User: The target is the large ribosomal subunit protein uL29 from Actinomycetota.
Target sequence: MATKVTTTASDLDTASIVERLAEEKDRLFKLRLQNATGTLENTAGLRSARKEIARYETELRAREIEAAEALAQEQEEKA
Starting minibinder sequence: SAARRRLRRLIKRLERLLAEAKGGAGSKKFKPVREFIAIGKRILAKPDSEKVDRKLSAAADASERIIERIERLKSQ

Here is the predicted structure of the unmutated complex.
């Protein structure tokens, strides 16, 4: 859970996070399809993909909040 | 496609909001906004495919969440 090795998400620019998130979701979809058809030999990839997705989504959401607050704060001052 | 049109509309709204911001679009404060706009435009420039459609939808969802939060903050 608390791993010091996973500082990469906070070091990535937002464009890289969006790209990697889309790639991990595509990977999870393919793994789920393989699992449903009985062709997936190692299910650890499912858990790993879900963990990476959650990590990227958390960081992305934080940046979405930063963007919204910056613009809303500017509009408040104008009022 | 629907995802492409949705993202294009949302990016245009973000650009309009950024253009209205005092201090200029280039201010450090608005870097996260510029990044989301840039991501959307990069994906919009790609030809259609299943991979790109998923990226279009993800970028649109992110942009929509930004706009919805702005609107909530304005209503308060």
């Amino acid at each position: 859970m608390a791993t010091k090795v996973t500082t990469t998400a906070s070091d990535l620019d937002t464009a890289s996070i969006v790209e990697r998130l889309a790639e991990e979701k595509d990977r999870l979809f393919k793994l789920r399809l393989q699992n449903a058809t009985g062709t997936l030999e190692n299910t650890a990839g499912l858990r790993s993909a879900r963990k990476e997705i959650a990590r990227y989504e958390t960081e992305l959401r934080a940046r979405e909040i930063e963007a919204a607050e910056a613009l809303a704060q500017e509009q408040e001052e104008k009022a | 496609s629907a995802a492409r049109r949705r993202l294009r509309r949302l990016i245009k709204r973000l650009e309009r909001l950024l253009a209205e911001a005092k201090g200029g679009a280039g201010s450090k404060k608005f870097k996260p906004v510029r990044e989301f706009i840039a991501i959307g435009k990069r994906i919009l420039a790609k030809p259609d495919s299943e991979k790109v459609d998923r990226k279009l939808s993800a970028a649109a969802d992110a942009s929509e969440r930004i706009i919805e939060r702005i609107e909530r903050l304005k209503s308060q």
Nothing discussed here has been made or tested in a lab; the structures are modelled, and every effect on binding is a prediction. The first trial makes two swaps in the starting design, which serves as the parent sequence: K to L at position 29, in a loop, and F to K at position 36, in the binder's second helix. What happens?

Reply: Predicted binding is much weaker, so the parent sequence stays as it is. In the parent, the binder's K29 forms a salt bridge with the target's E74, while F36 lies against the target's T14, L60, R63 and E64. With both swaps made, the model no longer places the binder reliably, so there are no new contacts to read. L29 cannot pair with an acid, and K36 puts a charge where a nonpolar ring was; either could be responsible, and the trial does not separate them.

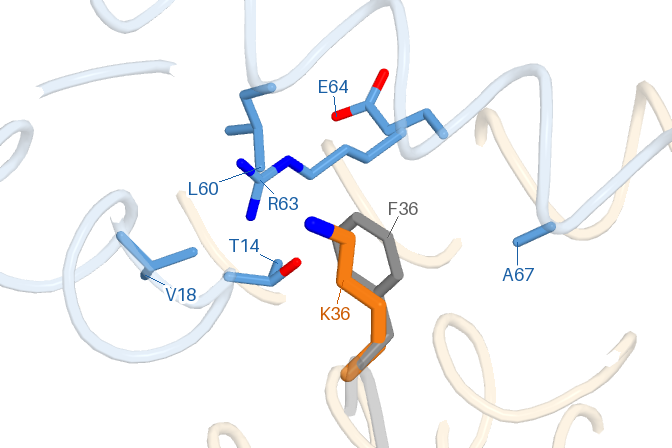
F to K at position 36, with the old side chain in gray, the new one in orange and the target's T14, V18, L60, R63, E64 and A67 in blue; the variant is laid onto the earlier design's pose. Here and below, any dashes link polar atoms that lie close in one sampled model; the text goes by what most predictions agree on, which may be fewer bonds.

User: Next is a single swap in the third helix, I to Y at position 66. Does the larger aromatic side chain help?

Reply: No, the predicted effect is strongly negative, and I66 is kept. That isoleucine touches the target's E64, A67 and A68. With Y66 the model again finds no dependable placement. A likely reason is size: tyrosine is bulkier than isoleucine, and also carries a polar hydroxyl, at a spot next to two small alanines.

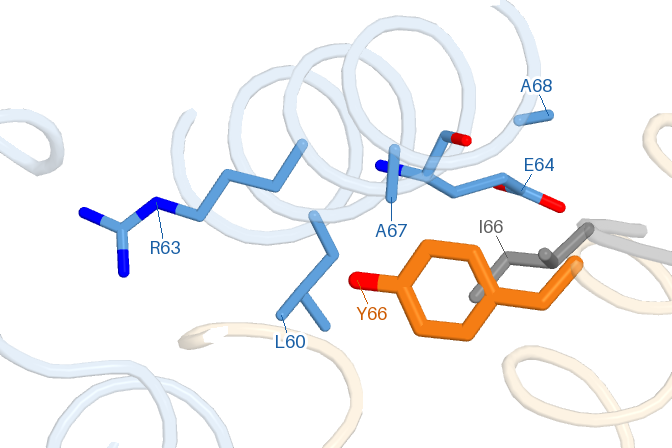
I to Y at position 66, with the target's L60, R63, E64, A67 and A68.

User: Now a swap that keeps the charge: R to K at position 54, near the start of the third helix. Does the choice of basic residue matter?

Reply: Hardly, since predicted affinity is about level with the parent sequence, which is not replaced. R54 forms a salt bridge with the target's D26, and K54 forms one too while also resting against that residue. The binder's K55 gains contact with the target's E19. Both side chains are positively charged, which probably explains why either can face the acidic D26.

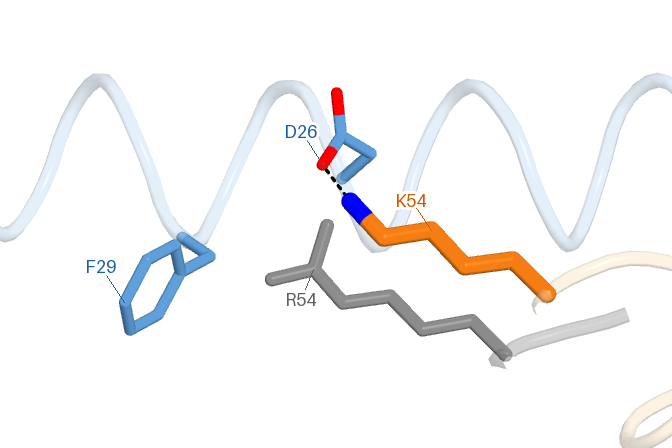
R to K at position 54, with the target's D26 and F29.

User: The next trial pairs P to G at position 32, at the start of the second helix, with K to L at position 74, near the end of the third. Where does that lead?

Reply: Predicted binding is essentially unchanged, and neither swap is carried forward. P32 covers the target's E66 and A67, whereas G32, with no side chain to offer, only grazes A67. At the other site, K74 has slight contact with the target's Q75, while L74 lies against both A72 and Q75. Elsewhere, the binder's L17 loses L71 and its I66 loses A67. The new contacts of L74 may offset these losses, but the paired swaps leave that open.

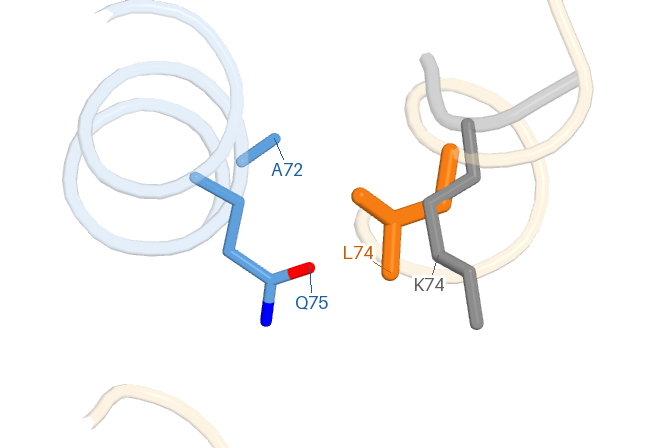
K to L at position 74, with the target's A72 and Q75.

User: What about A to P at position 62, within the third helix? Proline is often awkward inside a helix.

Reply: Even so, the predicted effect is close to neutral, and A62 remains in the parent sequence. A62 touches the target's E64; P62 keeps that contact and adds L60. Proline's larger nonpolar surface probably accounts for the extra contact, though it brings no predicted gain.

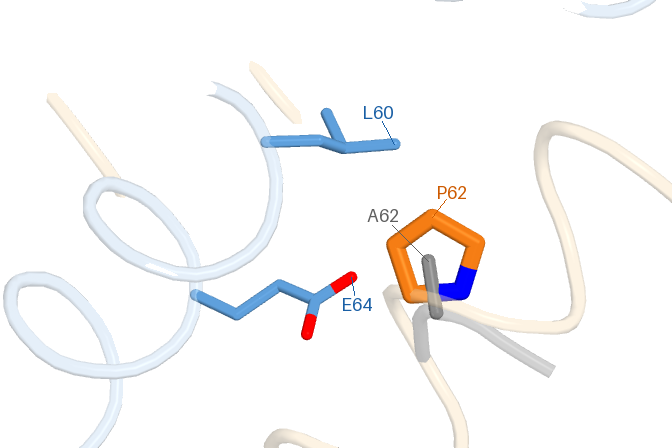
A to P at position 62, with the target's L60 and E64.

User: Back to position 54, this time R to Q. The side chain stays polar but loses its charge. Is that costly?

Reply: Not according to the model: predicted affinity barely moves, and R54 is retained. The salt bridge to the target's D26 disappears, and Q54 makes no lasting contact in its place. Glutamine is uncharged, so it cannot form that pairing. Since lysine and glutamine both leave the prediction level, this salt bridge seems to contribute little.

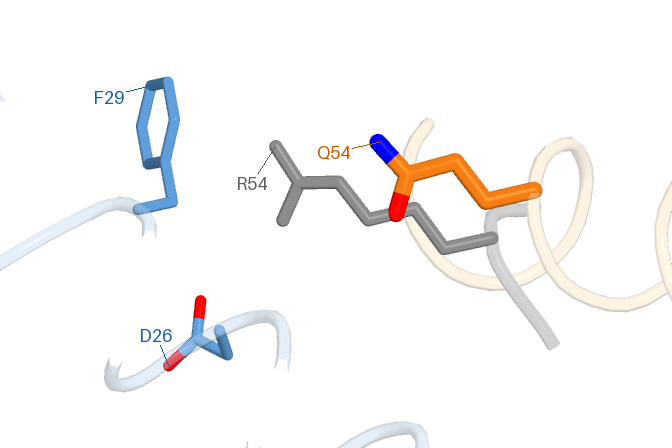
R to Q at position 54, with the target's D26 and F29.

User: Now the loop after the first helix, with K to P at position 22. What does the model say?

Reply: Predicted binding stays level, and the parent sequence is unchanged. In the parent, the backbone of K22 hydrogen-bonds to the target's E74. P22 gives up that bond, as proline has no backbone N-H to donate, but its side chain rests against E74 instead. One contact may simply stand in for the other.

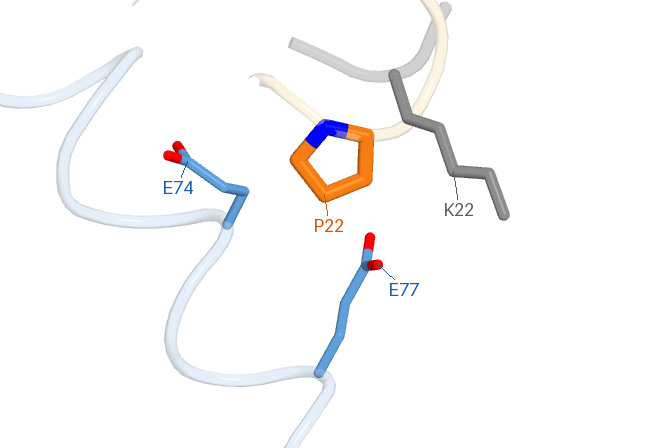
K to P at position 22, with the target's E74 and E77.

User: The next trial makes two swaps: K to Q at position 29, in the loop, and E to Y at position 35, in the second helix. How does the pair fare?

Reply: Badly: predicted affinity decreases sharply, and both original residues stay. K29 has its salt bridge with the target's E74, and E35 has a hydrogen bond and close contact with the target's T14. With the two swaps in place, the model gives no trustworthy pose. Glutamine lacks the charge to pair with E74, and tyrosine replaces a compact acid with a large ring. Either change could matter, and the trial cannot say which does.

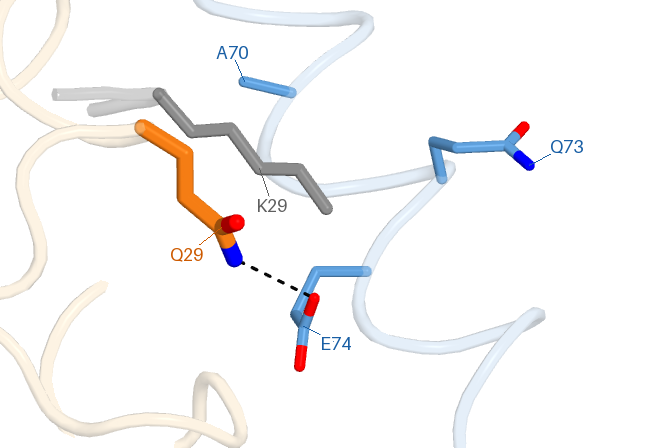
K to Q at position 29, with the target's A70, Q73 and E74.

User: K to P at position 22 returns, now joined by F to M at position 30 in the neighboring loop. Does the combination change anything?

Reply: Very little; the predicted effect is neutral, and the parent sequence carries on. F30 sits against the target's A70, L71 and E74, and M30 meets the same three residues. P22 touches E74 and K78 of the target. The backbone of the binder's G23 gains a hydrogen bond to E74 and K55 gains contact with E19, while E35 loses its packing against T14. Methionine is also large and nonpolar, which probably lets it cover the same patch.

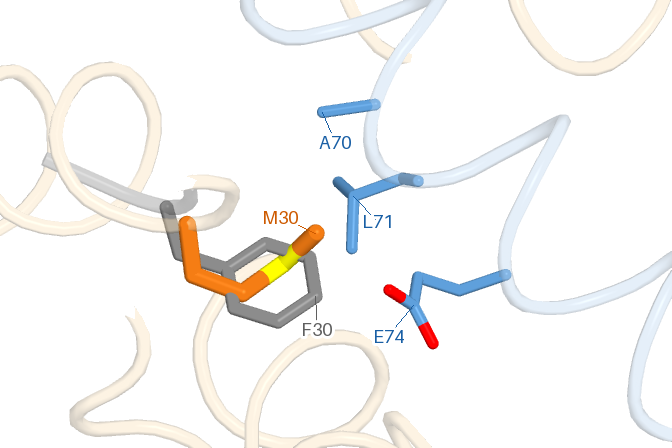
F to M at position 30, with the target's A70, L71 and E74.

User: Another pair: F to L at position 30, and I to Y at position 39 in the second helix. Any shift?

Reply: None worth acting on, as predicted binding is about as strong as before and the parent sequence is kept. L30 holds the same contacts as F30, with the target's A70, L71 and E74. I39 touches the target's T14, A15 and V18; Y39 keeps A15 and V18 but exchanges T14 for E19. Around them, the backbones of the binder's L17 and G23 gain hydrogen bonds to Q75 and E74, K22 reaches E77, and E35 loses its packing against T14. Both new side chains can still offer nonpolar surface, which may be why the pair is tolerated.

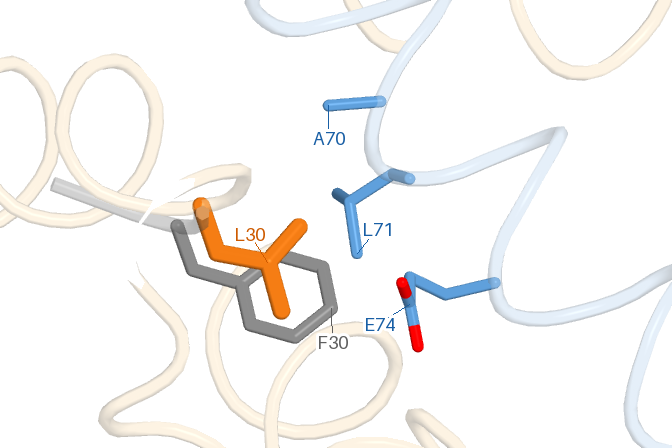
F to L at position 30, with the target's A70, L71 and E74.

User: Next come K to I at position 22, in the loop, and A to V at position 62, in the third helix. Do the two greasier side chains improve matters?

Reply: They do not; predicted affinity neither rises nor falls noticeably, and both swaps are dropped. I22 loses the backbone hydrogen bond to the target's E74 and finds no stable partner. V62 still touches the target's E64, as A62 does. The binder's K55 also loses its salt bridge with the target's E19. Contacts are lost overall, yet the prediction holds, and the contacts do not explain why.

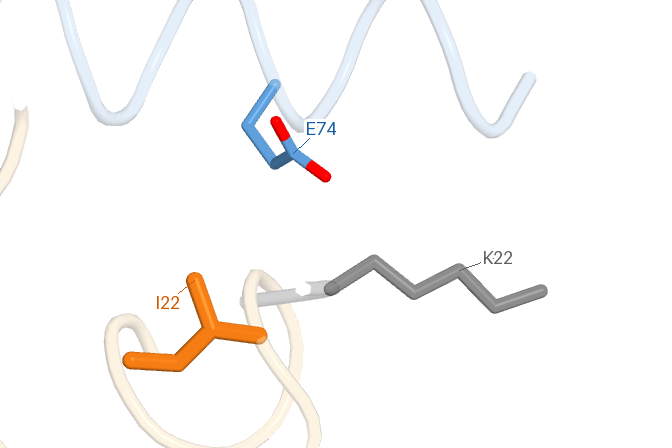
K to I at position 22, with the target's E74.

User: A to V at position 21, where the first helix gives way to the loop, is a small step up in size. Does it register?

Reply: Barely, if at all: the predicted effect is neutral, and A21 stays. Alanine and valine both rest against the target's E74. The added nonpolar bulk gains no new partner, which fits the flat result.

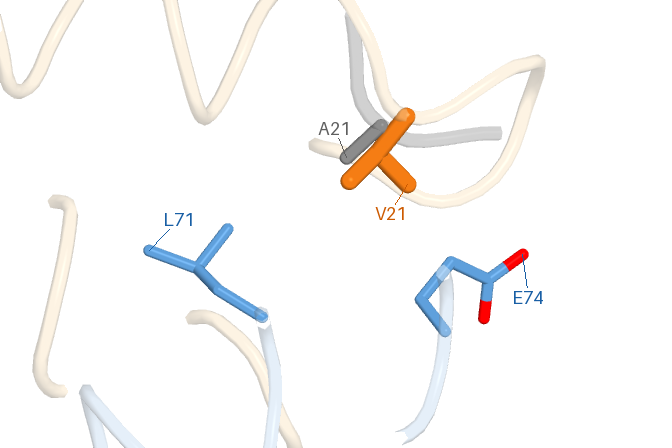
A to V at position 21, with the target's L71 and E74.

User: Now two swaps in the third helix: K to Q at position 55 and A to S at position 62. One removes a charge and the other adds a hydroxyl. What is the result?

Reply: Predicted binding is stronger, and both swaps are carried forward into a new parent sequence. K55 had a salt bridge with the target's E19 and contact with A22; Q55 holds neither steadily. S62, in place of A62, hydrogen-bonds to the target's E64. The binder's K22 also picks up contact with K78. Serine's polar group may suit the acidic E64 better than alanine does, but the swaps came together, so neither can claim the gain.

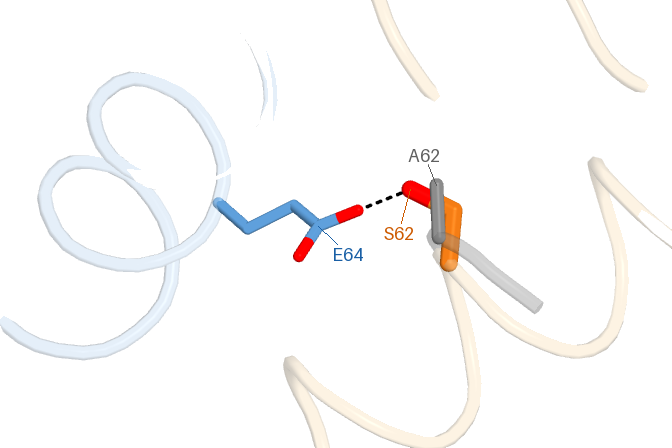
A to S at position 62, with the target's E64.

User: Starting from that updated parent sequence, the next swap is A to V at position 58, also in the third helix. How does it do?

Reply: Predicted affinity increases again, and V58 joins the parent sequence. A58 made no lasting contact with the target, while V58 lies against V18, L21 and A22. R54 now packs against D26 as well, and S62 makes closer contact with E64. Some contacts go: L17 with L71, A21 with E74, and the packing of E35 against T14. As this swap was made alone, the gain belongs to it, probably because valine's extra nonpolar surface meets a nonpolar patch.

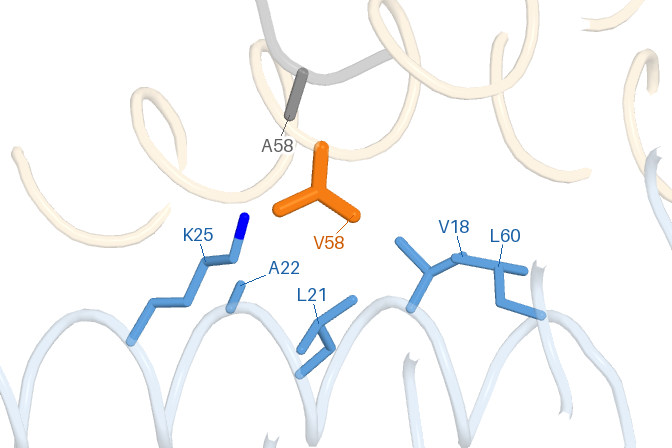
A to V at position 58, with the target's V18, L21, A22, K25 and L60.

User: The parent sequence now holds Q55, V58 and S62. The next trial adds E to M at position 20, in the first helix, and I to S at position 66, in the third. What follows?

Reply: Predicted binding is weaker, though the drop is smaller than the one tyrosine caused at position 66. The parent sequence stands. M20, like E20, has only fleeting contact with the target's Q75. S66 hydrogen-bonds to the backbone of the target's E64 and still touches that residue, but it loses A67 and A68. S62 gains contact with L60. Serine is small and polar, so it probably cannot replace the nonpolar cover of I66, although the paired swap at position 20 leaves some doubt.

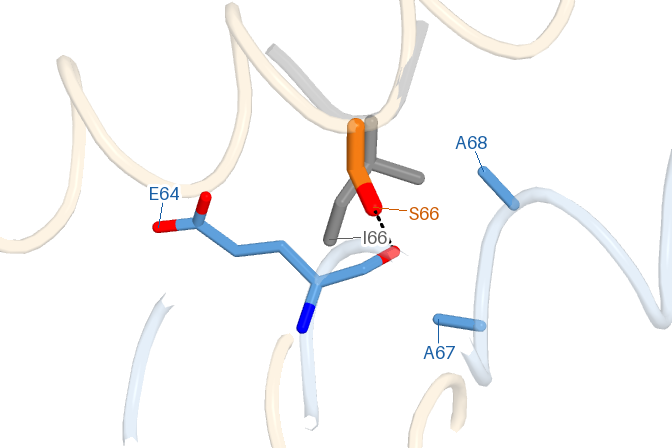
I to S at position 66, with the target's E64, A67 and A68.

User: K to P at position 22 has been seen before, but not in this parent sequence. Does the new background change the answer?

Reply: It does not, for the predicted effect is again neutral and K22 remains. Here K22 only brushes the target's E74 and E76, whereas P22 sits against E74 and Q75. E35 regains its packing against T14, and R54 loses its packing against D26. These small exchanges may cancel out at what looks like a tolerant loop position.

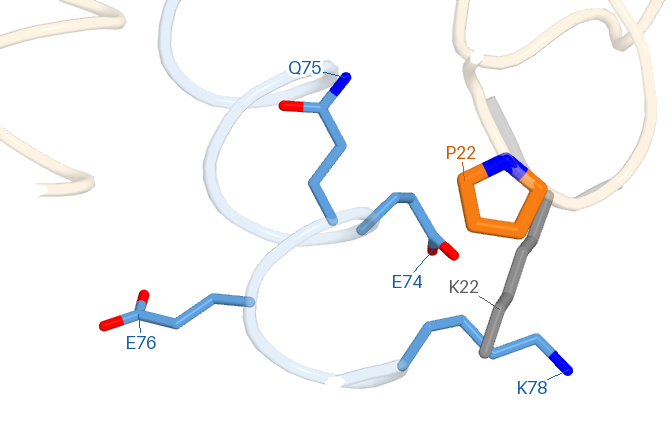
K to P at position 22 in the updated parent sequence, with the target's E74, Q75, E76 and K78.

User: And I to V at position 70, toward the end of the third helix?

Reply: Predicted affinity is practically the same, so I70 is kept. Both side chains touch the target's A68 and L71. L17 regains L71 and A21 regains E74, while I39 loses T14. Valine is nonpolar like isoleucine and only slightly smaller, which probably explains the even result.

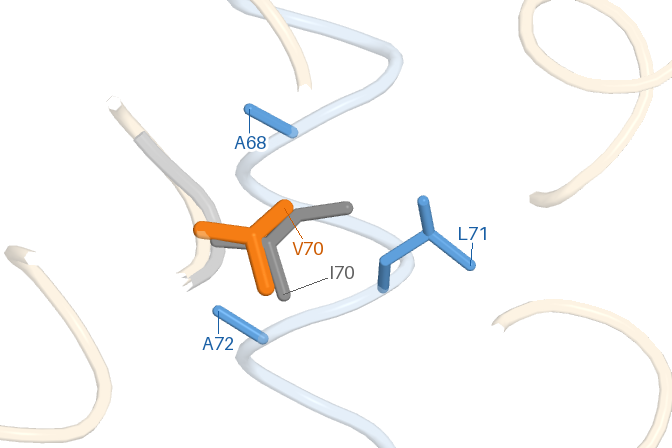
I to V at position 70, with the target's A68, L71 and A72.

User: Which sequence does the model favor overall, and how does it compare with the start?

Reply: The best is the current parent sequence, which differs from the start by K to Q at position 55, A to S at position 62 and A to V at position 58. Its predicted binding is far stronger than that of the starting design.
Best sequence: SAARRRLRRLIKRLERLLAEAKGGAGSKKFKPVREFIAIGKRILAKPDSEKVDRQLSVAADSSERIIERIERLKSQ

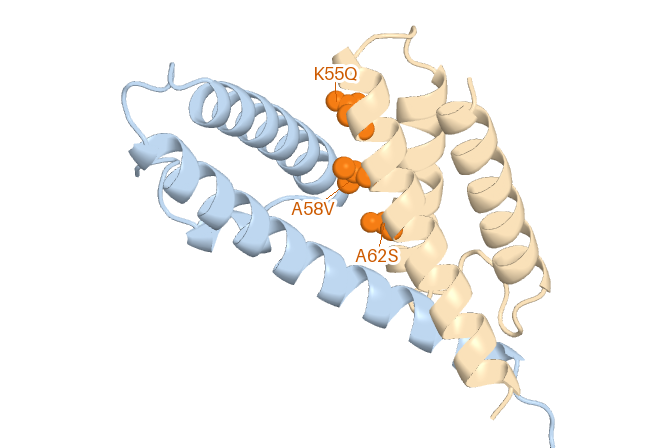
The whole final complex, with the target in pale blue, the binder in pale orange and the side chains that differ from the start shown as orange spheres.

User: So what does this target want from a binder?

Reply: The predictions favor a nonpolar core with charged and polar residues around it. In the binder's second helix, V33, F36 and I39 cover T14, A15, V18, L60, A67 and L71 of the target. In the third, V58, I66 and I70 cover V18, L21, A22, A67, A68 and L71.

Position 58 gives the clearest lesson, since valine alone improves on alanine there. Position 66 appears to want a mid-sized nonpolar side chain: tyrosine is strongly disfavored, and serine also does worse, though it was tried with another swap. Positions 30, 39 and 70 accept other sizable side chains with nonpolar surface, although those at 30 and 39 were tested only in pairs.

The target's acidic residues call for basic or polar partners, but not equally. K29 faces E74, and both trials that removed its charge fared much worse, each alongside a second swap. R65 pairs with E64 and was never varied. The salt bridge from R54 to D26 looks dispensable. Serine at position 62 is a reasonable choice beside E64, while its share of the gain with Q55 remains unknown. The loop at position 22 tolerates change but has yielded no gain.

What the predictions advise against is a bulky ring or a small polar residue at position 66 and, with less certainty, a charge in place of F36 or the loss of the charge at K29.